The target is UPF0235 protein AUK45_00815, from bacteria.

Target sequence: MKYLRIKVIPKSPKTEIVGELDDGTIKIRVAAPPEKGKANAELIKFLAKHFGINKSDIKIISGKSEPLKLVKIES

Starting nanobody, numbered sequentially along the chain: QVQLQESGGGLVQPGGSLRLSCAASGRIFSDDWWSWFRQAPGKEREFVAVAPSPGSTNFYADSVQGRFTVSRDDAKNTVYLQMNSLKPEDTAVYYCAILRRRGYILTPAYWGQGTQVTVSA

A model of the two together, with the target as the first chain:
């Protein structure tokens, strides 16, 4: 089990990791609007590809409607 | 080595409140995260709350958001979970954990033995 703290920047032209904050938060821009879970879905898709795992192994466990999210990865 | 000891569990009626404590012995780093997890019978252990370093935003599972408050007392090397508006579905063994950072990944490094919370009429 692994946990990630992610700050999402929505409405971006490309989905990518753009940096790490001093407290270990990862900034990820997402190519999706923030509304109706679209940014969350794009984030999960990106993380699945990035880690080479199934989308079903990735859960947003806190901050579903906020830019600052806690994500669990099943491994 | 770090040892964690939870206390404050018990039997409470629906709508009631309970305050859990978790005291650490041993060294806790400033970038360690204090967290609460729970496990109901026949279910997997699930995330409840985390108190990162002072000044950082706390995180809560959606199921407890607005009802539970996590806080830490650095002088006592202790983390707390204030549980309000308790429901029968909150019945579980509650575990304190230290999440340790390696890069941007947080991994549970230490677990307490757990304290039982039972919400029943």
């Amino acid at each position: 089990m692994k946990y990630l703290r992610i700050k999402v920047i929505p409405k971006s032209p490309k989905t990518e990791i753009v940096g790490e904050l001093d407290d270990g938060t990862i900034k990820i821009r997402v190519a999706a609007p923030p509304e109706k879970g679209k940014a969350n879905a794009e984030l999960i898709k990106f993380l699945a590809k990035h880690f080479g795992i199934n989308k079903s192994d990735i859960k947003i466990i806190s901050g579903k409607s906020e830019p600052l999210k806690l994500v669990k990865i099943e491994s | 080595q770090v040892q964690l000891q939870e206390s404050g569990g018990g039997l409470v009626q629906p709508g009631g409140s309970l305050r859990l404590s978790c005291a650490a012995s041993g060294r806790i780093f400033s970038d360690d995260w204090w967290s609460w997890f729970r496990q109901a019978p026949g279910k997997e252990r699930e995330f409840v709350a985390v108190a990162p370093s002072p000044g950082s935003t706390n995180f809560y599972a959606d199921s407890v958001q607005g009802r539970f408050t996590v806080s830490r007392d650095d002088a006592k090397n202790t983390v707390y979970l204030q549980m309000n508006s308790l429901k029968p579905e909150d019945t579980a063994v509650y575990y304190c954990a230290i999440l340790r950072r390696r890069g941007y990944i947080l991994t549970p490094a230490y677990w307490g033995q757990g304290t039982q919370v039972t919400v029943s009429a």

All structures and binding outcomes described here are computed rather than measured.

## Mutant 1

The binder edits P52I in CDR2 and R101I in CDR3 are together predicted to weaken binding relative to the starting design. I52 rests against target R5, which the proline only grazed. R101, however, hydrogen-bonds to the backbone of target D22 and lies against G24, whereas I101 merely brushes D23. The lost bond may outweigh the added packing, though the edits are not tested separately.

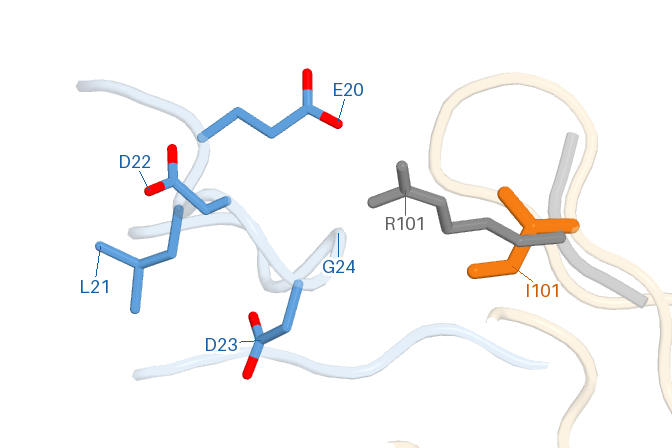
R101I near target D22, D23 and G24, with the old side chain in gray, the new one in orange and target residues in blue. Dashes in these pictures mark polar contacts in a single prediction; the text goes by what most predictions agree on, which may be fewer bonds.

## Mutant 2

With L99S and G103E, both in CDR3, the binder is predicted to bind much worse. No reliable pose emerges, so only the old contacts offer clues. L99 lies against target Y3, and a small, polar serine would cover that ring poorly. G103 skims target E20 and G24, where a glutamate would bring bulk and potential charge repulsion.

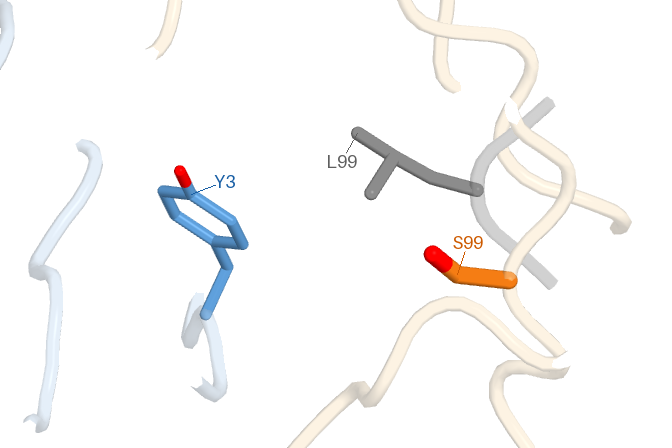
L99S beside target Y3.

## Mutant 3

Combining L99R and R101K has a strongly negative predicted effect. The model again cannot place the binder with confidence. One edit puts a charge where leucine meets target Y3, and the other keeps the positive charge but removes the guanidinium group from the residue that bonds to target D22. Either could be responsible.

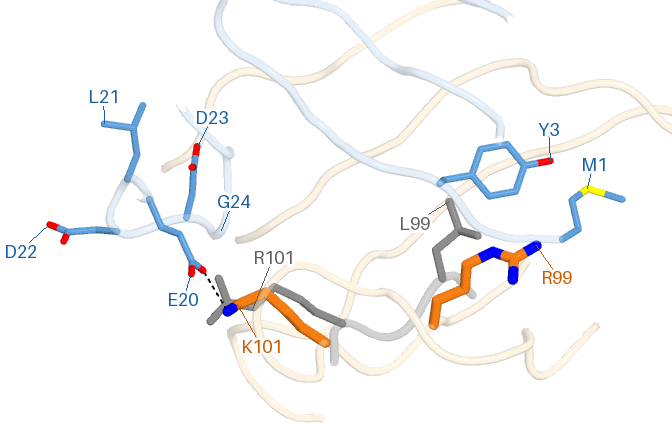
R101K and L99R, with target Y3, D22, D23 and G24.

## Mutant 4

S53K, in CDR2, leaves predicted binding about the same. The serine has no consistent partner, while the longer lysine reaches target D23. Despite their opposite charges, the two touch without forming a salt bridge. The starting design remains the running best.

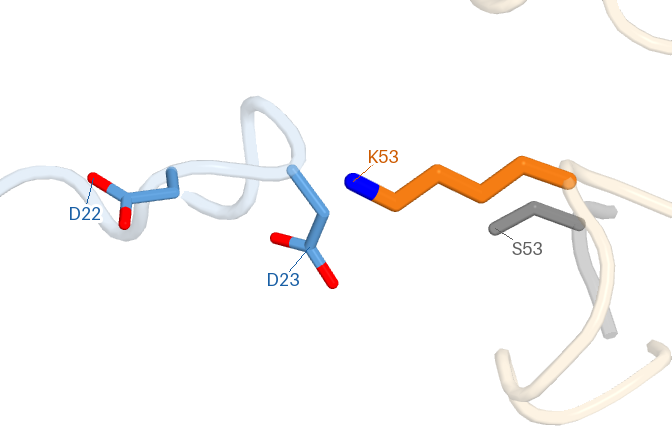
S53K near target D22 and D23.

## Mutant 5

The CDR3 edit T107L comes out level in the prediction and is not kept. The threonine lightly touches target M1 and K2, and the leucine settles more fully against K2. Extra nonpolar contact at this end of the target chain appears to be worth little.

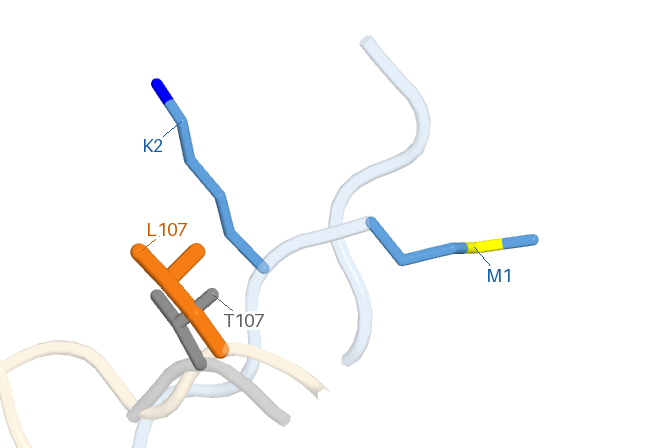
T107L beside target M1 and K2.

## Mutant 6

Together, W33Q in CDR1 and Y104H in CDR3 make no appreciable difference to predicted binding. W33 covers target R5 and L70, while the glutamine only grazes R5. Y104 lies against target L4 and I26. The histidine gives up L4 but holds I26, sits against E20, and hydrogen-bonds to both E20 and the backbone of G24. These polar gains may offset the lost packing, or both edits may be nearly neutral. Neither is carried forward.

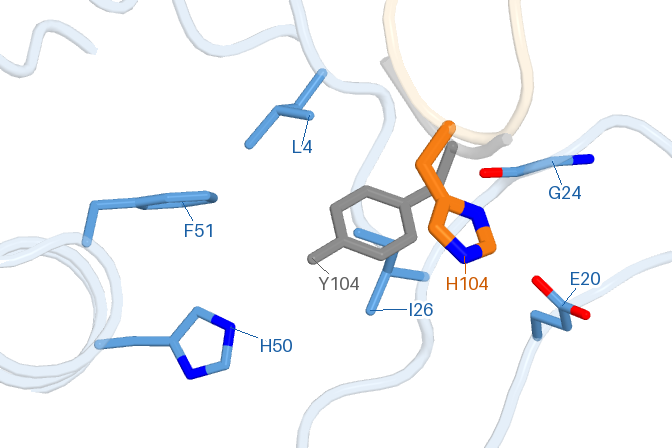
Y104H among target L4, E20, G24 and I26.

## Mutant 7

The mutant carrying S56G in CDR2 and Y104E is less likely to bind, by the model. G56 loses the serine's faint contacts with target R5 and D23, and E104 scarcely reaches L4 and I26. Elsewhere, binder F59 parts from target K69, and binder L106 stops packing against Y3. A carboxylate plausibly suits the site poorly, since it offers nonpolar residues and the acidic E20, but the glycine may share the blame.

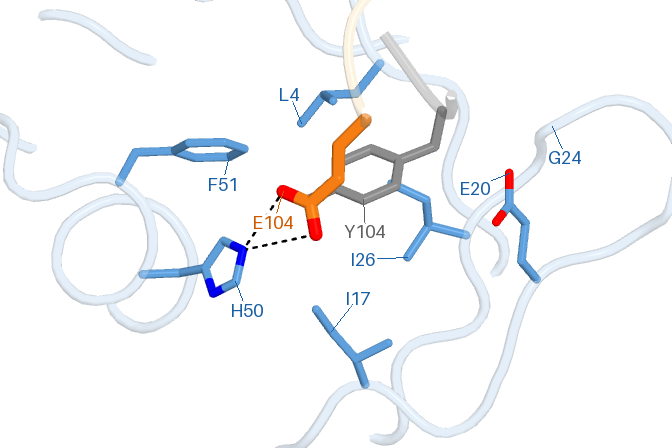
Y104E with target L4, E20 and I26.

## Mutant 8

Y104Q paired with P108F, also in CDR3, comes out far behind in the prediction. The complex has no dependable pose. The edits replace the tyrosine that meets target L4 and I26 and the proline that meets Y3. Since histidine is tolerated at 104 in mutant 6, suspicion leans toward P108F, which could crowd Y3 or reshape the loop.

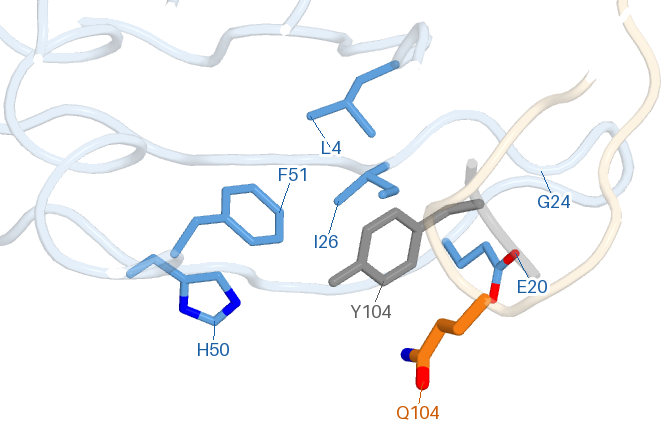
Y104Q with target L4, E20 and I26.

## Mutant 9

The predicted effect of G103D with P108K is negative. Neither new residue keeps a steady hold on the target, so the glycine's light contacts and the proline's packing against target Y3 disappear. The binder also shifts. Its D31 gains a backbone hydrogen bond with target R5 and a contact with D23, and its W33 reaches L68, but its F59 leaves target R5, K69 and L70. Glycine and proline both influence backbone shape, so an altered CDR3 may explain the movement.

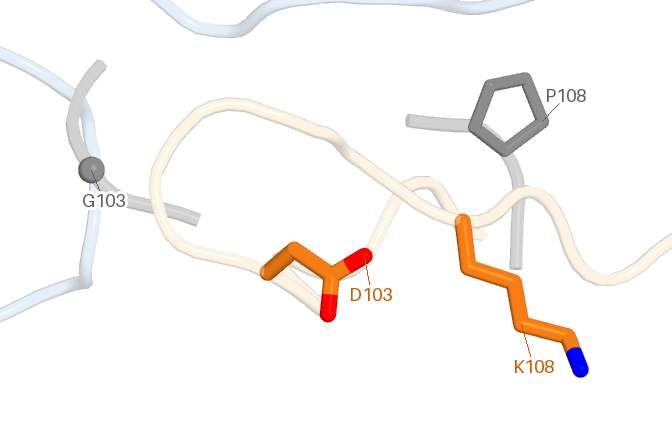
P108K and G103D, with the old binder laid onto the new pose and no target residue near enough to be drawn.

## Mutant 10

On its own, Y104R is predicted to bind about as well as the running best, still the starting design. The arginine retains target I26, lets go of L4 and forms a salt bridge with E20. This looks like an even trade, and it suggests that an aromatic ring is dispensable here.

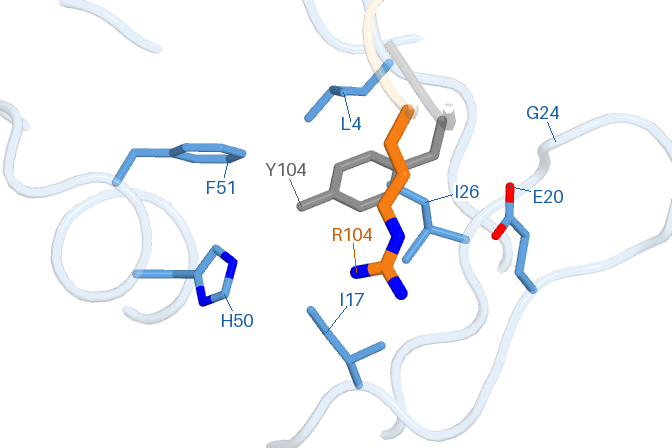
Y104R with target L4, E20 and I26.

## Mutant 11

The single CDR3 edit L106F is predicted to strengthen binding greatly. Both leucine and phenylalanine make a backbone-to-backbone hydrogen bond with target Y3 and lie against that residue. Nearby, binder Y104 gains contact with target E20, while binder F59 loses K69. These small changes do not account for the size of the effect. The aromatic ring may fit Y3 better, or steady the loop where it pairs with the target's strand. This mutant becomes the running best.

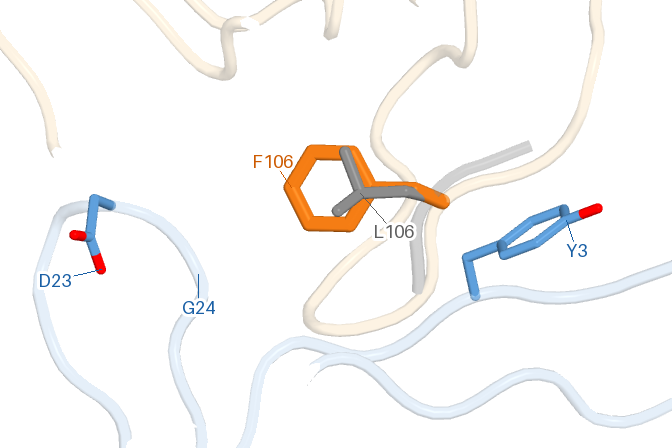
L106F with target Y3, D23 and G24.

## Mutant 12

Adding W33F and L99F to the new running best leaves it far less likely to bind, by the model. F33 keeps target R5 but no longer reaches L70. F99 still meets target Y3, but binder P108 loses that contact, while binder F59 regains target K69. Because the more drastic W33Q is tolerated in mutant 6, the likelier cause is the larger ring at 99 disturbing the residues around Y3. The pairing leaves this uncertain.

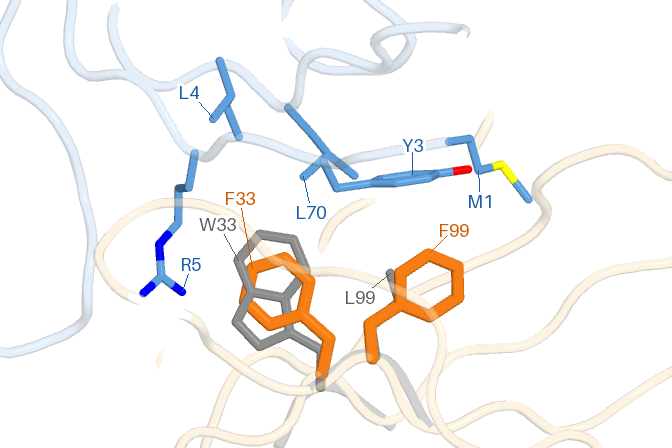
W33F and L99F, with target Y3, R5 and L70.

## Mutant 13

L99D alone is predicted to weaken binding severely, and no trustworthy pose is found. A short, charged side chain replaces the leucine against target Y3, where shedding its water would probably be costly. With the serine, arginine and phenylalanine mutants also far behind, position 99 appears to need both the nonpolar character and the shape of leucine, although only this mutant isolates it.

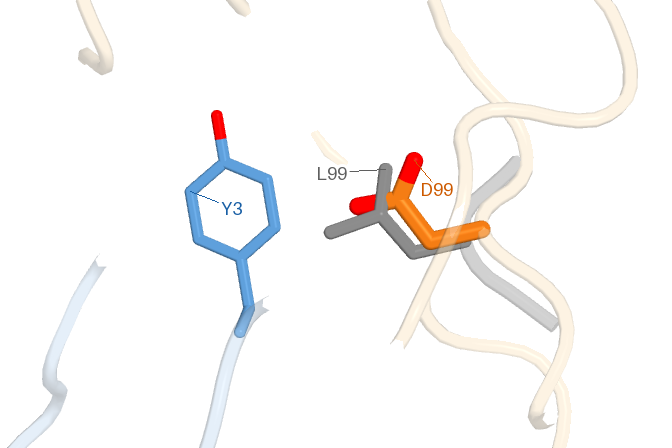
L99D beside target Y3, with the mutant laid onto the earlier design's pose.

## Mutant 14

S53E and Y104P together come out ahead in the prediction. Where the serine had no steady partner, E53 forms a salt bridge with target R5, although it also sits near the similarly charged D23. P104 keeps the tyrosine's contacts with target E20 and I26 but gives up L4, and binder F59 recovers target K69. The salt bridge may provide the gain, the proline may stiffen CDR3 in a useful shape, or both may help. The two edits join L106F in the running best.

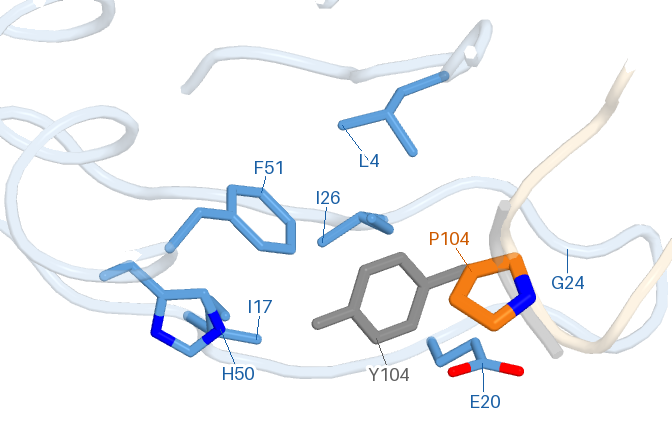
Y104P with target L4, E20 and I26.

## Mutant 15

With F59L in CDR2 and T107Y, the binder is predicted to bind worse than the running best. F59 spreads across target R5, S62, L68, K69 and L70, whereas the leucine reaches only R5 and L68. Y107 touches target K2, as the threonine does by now. Given the neutral result for T107L, the shrunken footprint at 59 is the more probable explanation.

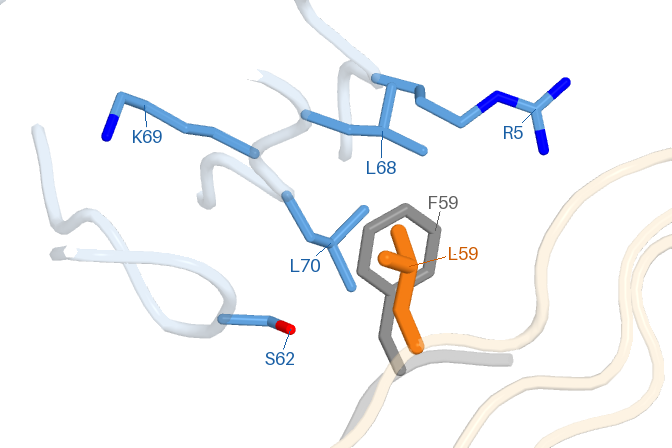
F59L with target R5, S62, L68, K69 and L70.

## Mutant 16

For V50Y with F59W, both in CDR2, the predicted effect is strongly negative. The valine only skims target L70, and the tyrosine hydrogen-bonds to R5. W59 keeps the phenylalanine's partners except target S62, and binder D62 gains a hydrogen bond to the backbone of target G63. However, binder E53 loses its salt bridge with R5, and binder T57 comes away from target L68. Two enlarged side chains may overfill this area and displace existing interactions.

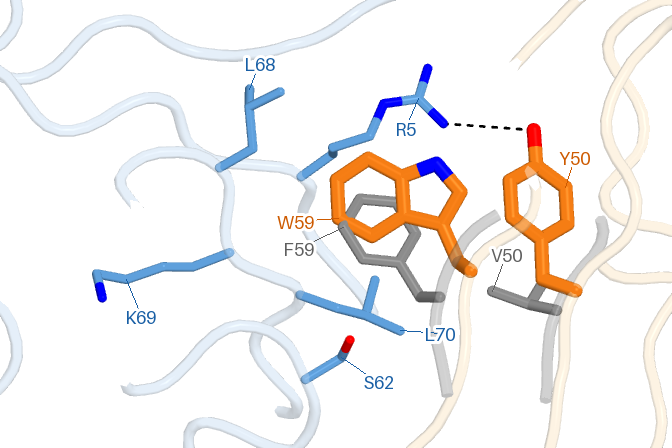
F59W and V50Y, with target R5, S62, L68, K69 and L70.

## Mutant 17

Predicted binding is essentially unchanged by the CDR2 edit T57S. Removing the methyl group reduces the contact with target L68 to a light touch, so that contact seems to matter little. The running best keeps its threonine.

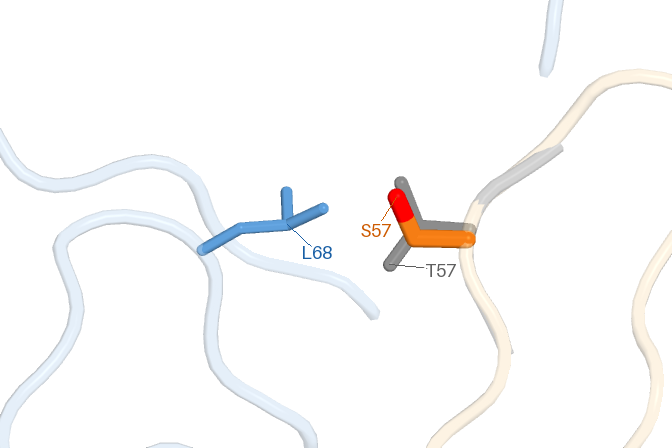
T57S beside target L68.

## Mutant 18

The R101L mutant falls far behind in the prediction. In the running best, the arginine hydrogen-bonds to the backbone of target D22 and lies against D23. The leucine touches only G24. As with isoleucine in mutant 1, a nonpolar side chain cannot donate that bond or complement the acidic loop, which probably explains the loss.

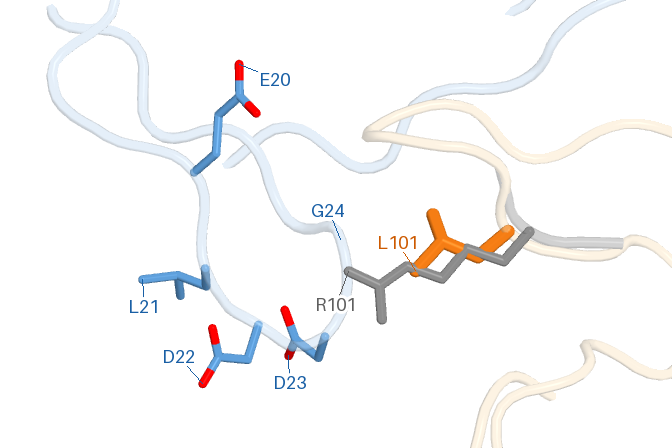
R101L near target D22, D23 and G24.

## What the predictions favor

The best design overall is mutant 14, which carries S53E, Y104P and L106F and is predicted to bind much better than the starting nanobody.

Final sequence: QVQLQESGGGLVQPGGSLRLSCAASGRIFSDDWWSWFRQAPGKEREFVAVAPEPGSTNFYADSVQGRFTVSRDDAKNTVYLQMNSLKPEDTAVYYCAILRRRGPIFTPAYWGQGTQVTVSA

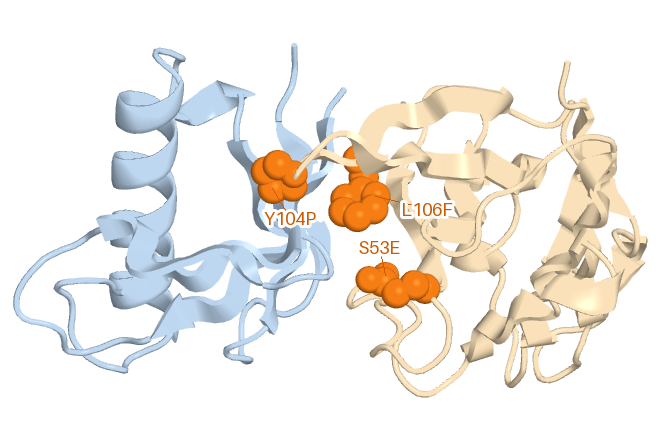
The whole final complex, with the target in pale blue, the binder in pale orange and the side chains that differ from the start as orange spheres.

The predictions favor a close, nonpolar fit around target Y3, supplied by binder F37, L99 and P108, with the backbone of residue 106 hydrogen-bonded to Y3. Phenylalanine at 106 is the one edit that improves predicted binding on its own, although its packing against Y3 is not evident in the final complex. Leucine is the side chain to keep at 99. P108 and G103 also seem worth preserving, though they are only changed alongside other edits.

Across target R5, S62 and L68 to L70, the favored residue is phenylalanine at binder position 59, as mutants with either a smaller or a larger side chain fall behind. Binder W33 and F47 add contact with L70, and the backbone of binder Y60 bonds to S62.

The preferred charged partners are arginine at binder position 101 for the target's D22 and D23 loop and, less certainly, glutamate at 53 for target R5. Position 104 accepts varied side chains that stay in contact with target I26, with proline in the best design. Positions 57 and 107 tolerate modest changes.

The changes to avoid are charge or altered size at 99, nonpolar replacements at 101, added bulk at 50 and 59 together, and probably acidic residues at 103 and 104, near target E20.